Student: The target is the crAss001_48 related protein from Streptococcus equi.

Target sequence: MMFKKRIKDGKNHAIITGGAGYKTEDNKMKPHQKRFVEEYRQLTQRLSKLDKMLKKYAQGTLGFEPDCPIRLLQEQRRVMSEYVDILEARAKFEGVDLE

Starting antibody Fv: VH: EVKLHQSGAELVNPGASVKISCKAPGYILKHSNLEWVKQRPGHGLEWIGEIVTANGVTNYNEKFKDKATFTADTSSNTAYMQLSSLTSDDSAVYYCAKKSPNYWGQGTTVTVSS VL: DIELTQSPSSMYASLGERVTITCKASQDIGIYLNWFQQKPGKSPKTLIYHAAVLGDGVPSRFSGSGSGQDYSLIISSLEFEDMGIYYCLQSKGGSWTFGGGTKLELK

The two are predicted to dock like this:
């Protein structure tokens, strides 16, 4: 009973306490900076996927017809790209290394 | 350091076509628009248009839509602008530029012989 | 089209002076204003982008301010190497437009 205490770790921060396998880069960033980097990473991945789809559509090699007009998806691409640009500019001001 | 490298100067005959290249590291072209700009003395700078290099979508200034054609080859990290039916009015320095962060190529001088 | 009116068209200034160049947009362009310098026979060099972000390798004596329709490029202490023509450019929406330029010469 006394040795069945479960250690709860809601965010892998055992990196600092001598836990194995944790990345050292995570200890340099504040929680909001980690969320910022993750937001940027997810946005750029989604942008890359949208670009791949749009390229296949233009080449006629997309295996399905999109449910919405292609021009709306192109406008979504433009807006996502502007958001990436803003996040990159913010990273310079905030001293955050995005890669 | 130079982030956008353009092809060299061109001397061409009237009525011919020319193709200007703009090469950049892949991380620069990955999600950005690439812009093309014309500069002549007395005419200032004129925006020709842009291309999304990742998917090939183009947007042309109406003035240049019958003059310029943009393409991109992501496998070589190179964008291209072809100018057709050249006249003396097409003699200029042509730049590629990244939209954001804003960087400029070194320029390509096109001279159309008279 | 979004028009940019740049002032002054030319000016003389002494070494060490504070220089201000202005750019007025015909409509609200938010952060989408860039400043670049061009010397004779050379390519443009970005100084400021997104209205206030200092370009890579640009000396800290350069700064940008403004929002909406009224923007300024400031050189806090003019140096000999700052001679040239300065341009504003807007990138809002689907097209670029340029200011007419400001030729900066040393006294």

Tutor: The structures and binding effects are all computed estimates, which only experiments could confirm.

Student: I'll number each chain sequentially, marking antibody residues H: or L: and leaving target residues bare. What does the first trial, H:P101->L in CDR-H3, do?

Tutor: It is predicted to diminish binding severely. The proline only grazes E88, yet with leucine the antibody cannot be placed reliably on the target. So slight a contact doesn't explain that; perhaps proline's rigid ring holds the loop in shape. The starting design remains the parent, the best so far.

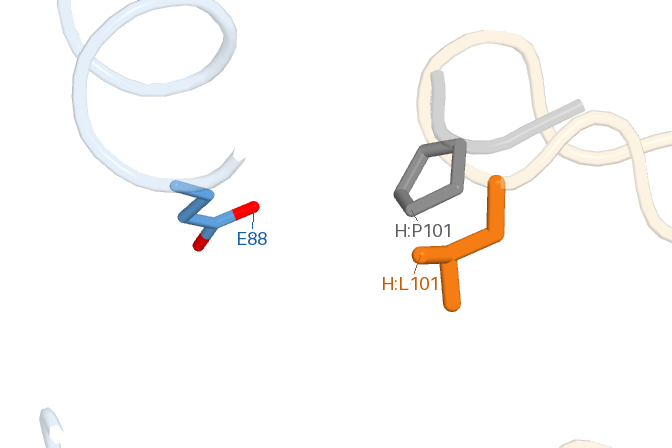
H:P101->L near E88, with the variant laid onto the parent's pose, the old side chain gray, the new one orange and target residues blue. Throughout, dashed lines are the polar contacts of just the one model drawn; some don't hold up in repeat predictions, and the text doesn't count them.

Student: What about H:S100->N in CDR-H3 together with L:H50->Y and L:V53->I in CDR-L2?

Tutor: The combination ranks better and becomes the parent. Where L:H50 rested against D85, the larger L:Y50 lies against I86 and A89. L:I53 keeps valine's contact with F93, while H:N100 meets D85 more lightly than serine did. Added hydrophobic contact may be the reason, but this trial alone cannot credit any one mutation.

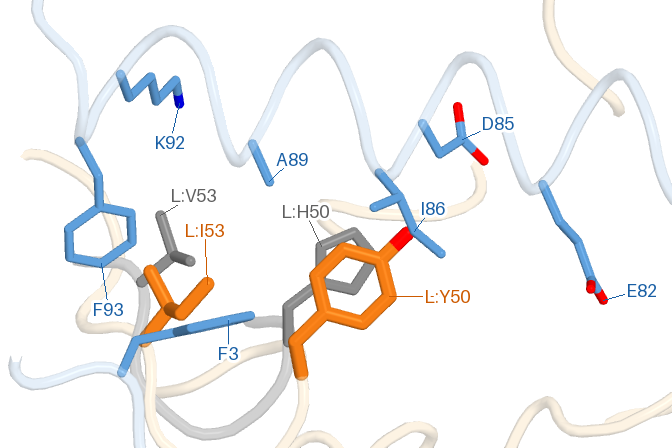
L:H50->Y and L:V53->I, with target residues including D85, I86, A89 and F93.

Student: How does the framework mutation L:Y49->R fare?

Tutor: It is predicted to be damaging, so the tyrosine stays. In the parent, L:Y49 brushes A89 and K92, whereas arginine brushes only A89, and H:N55 also loses its packing against D51. A positive charge may be unwelcome so near K92.

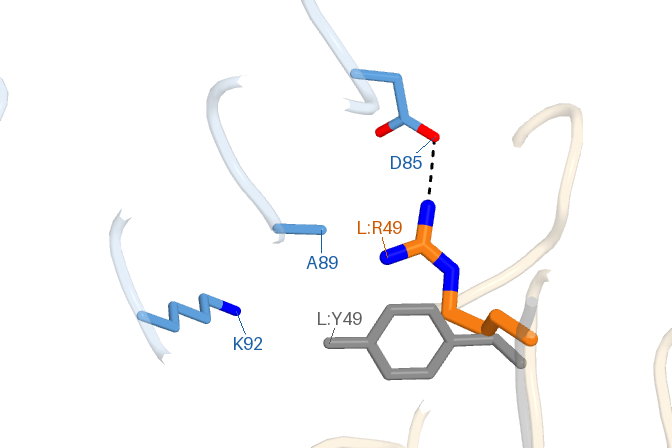
L:Y49->R beside D85, A89 and K92.

Student: And the reversion L:Y50->H on its own?

Tutor: That ranks worse. Histidine gives up tyrosine's close fit against I86 and A89 for glancing contacts with D85 and A89, although H:N100 settles against D85. This isolates one of the three earlier mutations and supports keeping L:Y50, probably because its larger ring covers the nonpolar patch better.

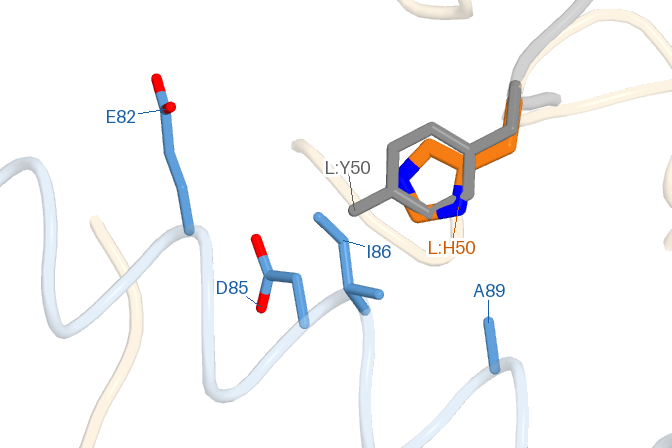
L:Y50->H with E82, D85, I86 and A89.

Student: Does L:I53->L make a difference?

Tutor: It is predicted to be tolerated, with no real change. Isoleucine sits against F93, while leucine only skims A89 and F93. The exact fit of this hydrophobic side chain seems to matter little, and the parent keeps L:I53.

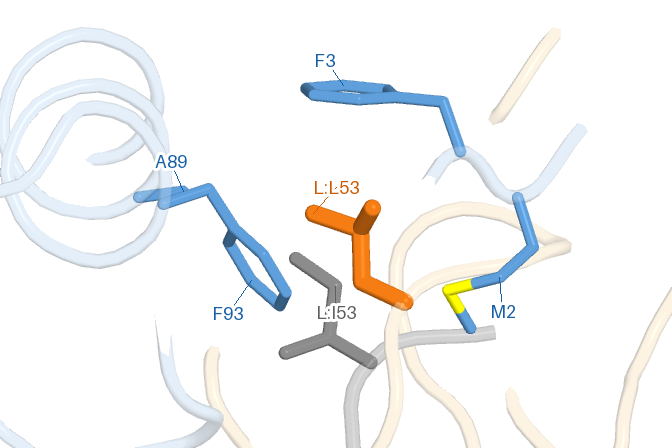
L:I53->L among M2, F3, A89 and F93.

Student: What happens with H:N102->L in CDR-H3?

Tutor: This mutation is predicted to boost binding and is carried forward. Neither side chain has a consistent contact with the target, but nearby H:N100 now presses against D85 and hydrogen bonds to it. The benefit may therefore be indirect, through how the loop presents its other residues.

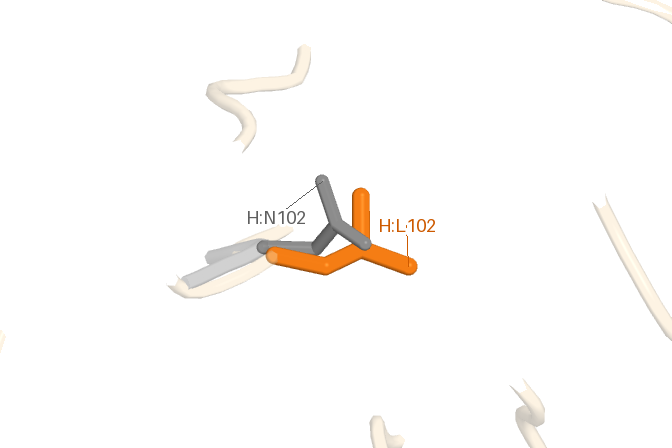
H:N102->L, with no target residue close enough to draw.

Student: And H:K30->S in CDR-H1?

Tutor: The ranking hardly moves, so the lysine stays. Both residues make only faint contact with D51 and R77. Lysine could in principle pair with D51, but the model shows no such salt bridge, so there is apparently little to lose.

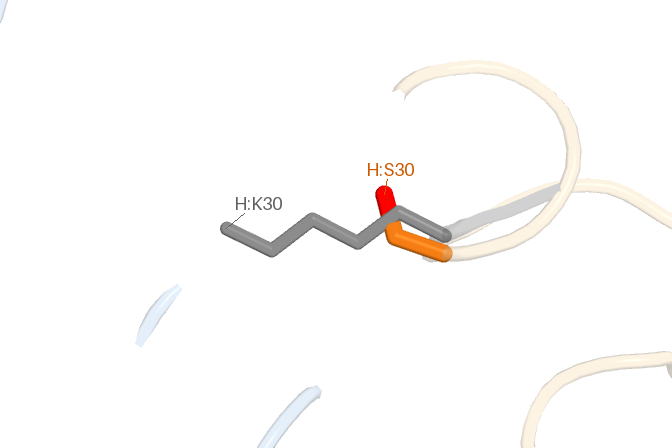
H:K30->S, with no target residue within drawing range.

Student: What does L:Y32->R in CDR-L1 do?

Tutor: It ranks about level with the parent and isn't adopted. Tyrosine leans on E82 and hydrogen bonds to it; arginine forms a salt bridge instead. Meanwhile H:H31 trades contact with T44 for contact with V84 and a hydrogen bond to E88. The two ways of engaging E82 appear comparable.

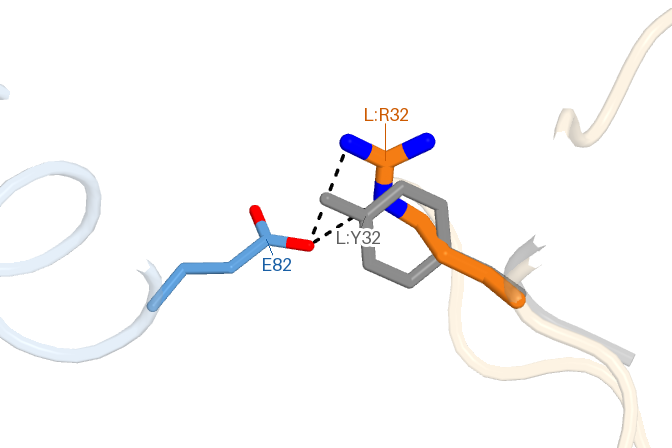
L:Y32->R next to E82.

Student: How about H:N100->E?

Tutor: That is predicted to be very damaging, and it is dropped. Asparagine's neutral amide hydrogen bonds to D85, whereas glutamate puts a negative charge beside that carboxylate. The hydrogen bond from L:Y32 to E82 disappears too. Repulsion from this acidic stretch of helix is the likely cause.

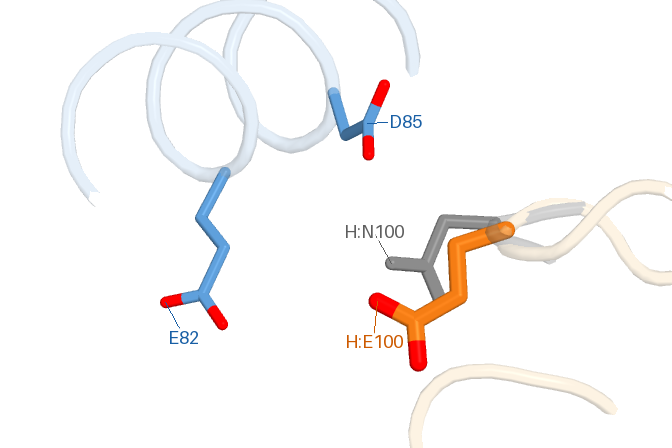
H:N100->E with E82 and D85.

Student: And H:N100->Y at the same position?

Tutor: Tyrosine ranks worse than the parent's asparagine. It still lies against D85, but the hydrogen bond is gone and the antibody shifts on the target. That suggests the ring is too bulky for the original arrangement.

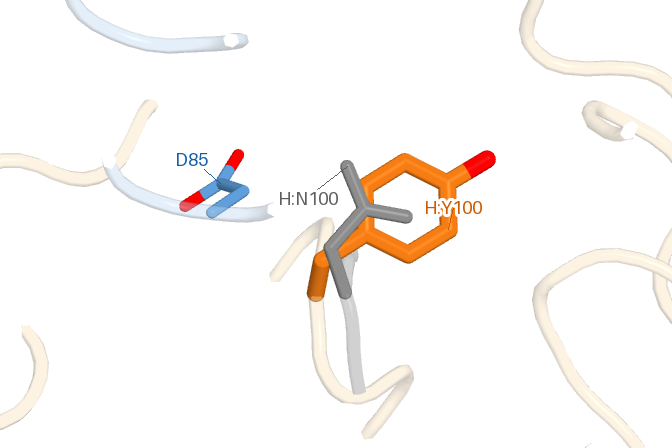
H:N100->Y near D85, with the parent laid onto the variant's pose.

Student: What about H:N100->R?

Tutor: It is predicted to diminish binding, so H:N100 stays. Arginine keeps contact with D85 and replaces the hydrogen bond with salt bridges to E82 and D85. Those contacts look favorable and don't explain the result. Possibly the cost of confining a long side chain and stripping water from the charges outweighs their attraction.

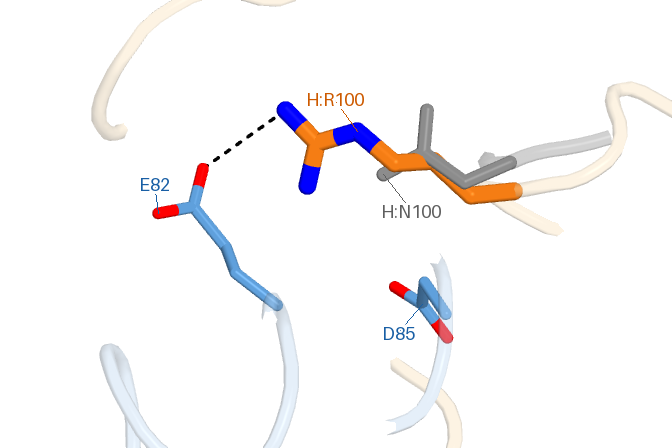
H:N100->R with E82 and D85.

Student: How does H:V57->F in CDR-H2 turn out?

Tutor: It is predicted to be advantageous and joins the parent. Valine scarcely reaches Q74, but phenylalanine nestles against L54, A58, I70 and Q74. The ring plausibly covers a largely hydrophobic surface that valine is too short to use. H:H31 also leaves T44, gaining contact with V84 and a hydrogen bond to E88, though the same switch came with L:Y32->R without a net benefit.

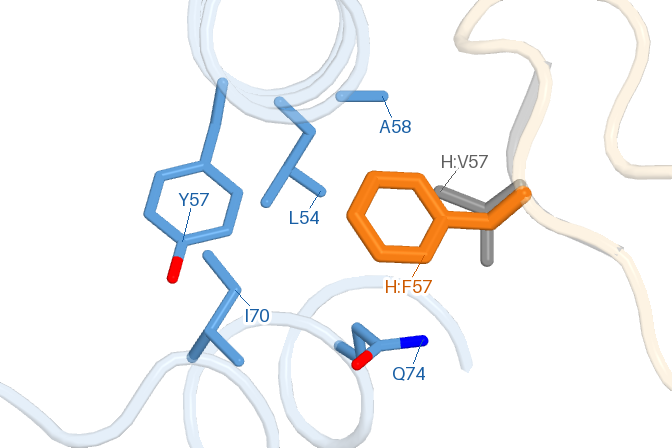
H:V57->F among target residues L54, Y57, A58, I70 and Q74.

Student: What is the effect of H:H31->G in CDR-H1?

Tutor: The variant ranks worse and is set aside. Glycine keeps the backbone hydrogen bond to R77, but has no side chain to lie against L47 and V84 or hydrogen bond to E88. L:Y32 also loses its bond to E82. Histidine seems useful here because its ring offers both a flat packing surface and polar nitrogens.

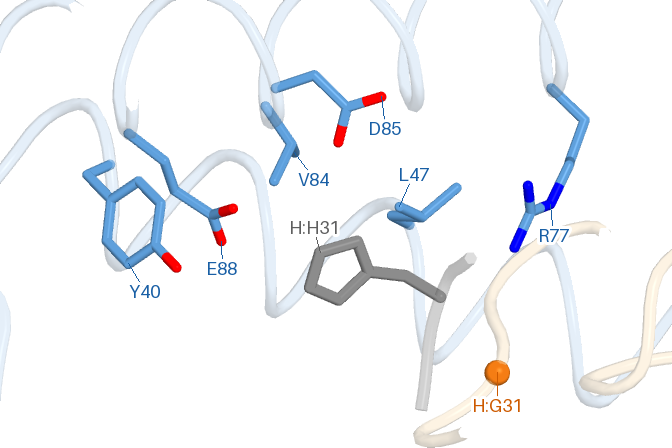
H:H31->G, with target residues including L47, R77, V84 and E88.

Student: And L:A51->M in CDR-L2?

Tutor: Predicted binding is essentially unchanged. Neither alanine nor methionine holds a lasting contact with the target. Neighboring L:Y50 gains a hydrogen bond to E82 and contact with D85, but without a better ranking, so the parent keeps alanine.

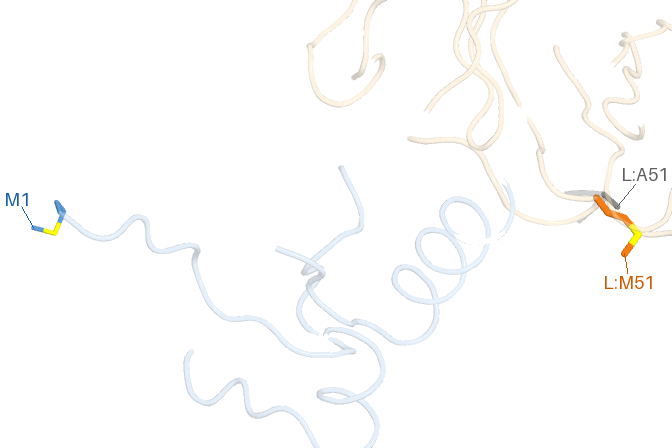
L:A51->M with the target's M1.

Student: What does H:N100->H do?

Tutor: It is predicted to be tolerated, ranking alongside the parent without replacing it. Histidine rests against D85 without asparagine's hydrogen bond, and H:H31 loses its contacts with V84 and E88. So the bond to D85 appears dispensable. Given glutamate, tyrosine and arginine, I'd infer that this position prefers a modestly sized, mostly uncharged polar residue.

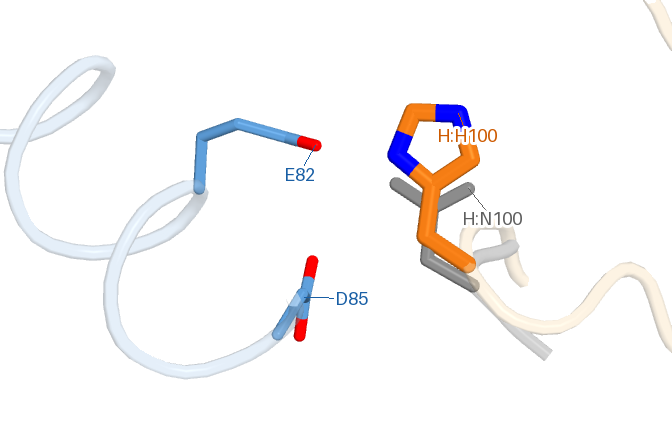
H:N100->H with E82 and D85.

Student: How does H:V52->E in CDR-H2 compare?

Tutor: It ranks about the same, and valine stays. Glutamate preserves valine's packing against R77 and adds a salt bridge to it, while L:Y49 gains a hydrogen bond to K92. However, the new carboxylate also sits close to D51, so attraction and repulsion may cancel.

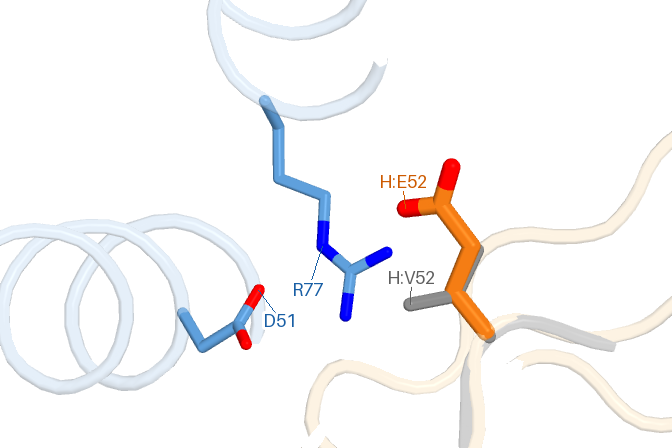
H:V52->E with D51 and R77.

Student: Which design is best overall?

Tutor: The parent produced by the H:V57->F trial, which also carries H:S100->N, H:N102->L, L:H50->Y and L:V53->I. It ranks far better than the start, and its interface is predicted with moderate confidence.

Its sequence is: VH: EVKLHQSGAELVNPGASVKISCKAPGYILKHSNLEWVKQRPGHGLEWIGEIVTANGFTNYNEKFKDKATFTADTSSNTAYMQLSSLTSDDSAVYYCAKKNPLYWGQGTTVTVSS VL: DIELTQSPSSMYASLGERVTITCKASQDIGIYLNWFQQKPGKSPKTLIYYAAILGDGVPSRFSGSGSGQDYSLIISSLEFEDMGIYYCLQSKGGSWTFGGGTKLELK

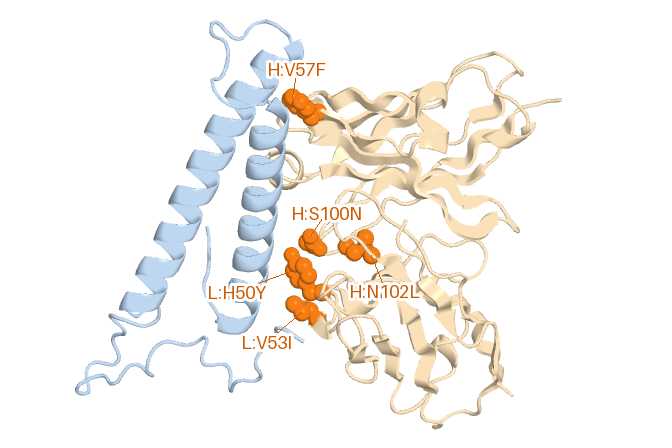
The whole final complex, with the target pale blue, the antibody pale orange and side chains that differ from the start as orange spheres.

Student: So what does this target want from a binder?

Tutor: The predictions favor aromatic rings on the nonpolar patches of its helices: H:F57 against L54, A58 and I70, and L:Y50 against A89. They also favor H:H31 spanning L47, V84 and E88, and asparagine or histidine at H:100, facing D85. Proline at H:101 and leucine at H:102 are preferred, perhaps for shaping the loop.

There is more freedom elsewhere. Isoleucine or leucine serves at L:53 beside F93, and tyrosine or arginine at L:32 beside E82. The modelled interface also has H:V52 against R77, H:A54 and H:N55 around D51, and L:D56 paired with K92, although no trial tests those last three antibody residues.

Above all, the predictions argue against a negative charge at H:100 and against swapping H:P101 for leucine. They also disfavor tyrosine or arginine at H:100, arginine at L:49, histidine at L:50 and removing the side chain of H:H31. No variant that adds a salt bridge ranks better, so covering hydrophobic surface looks more promising here than adding charge.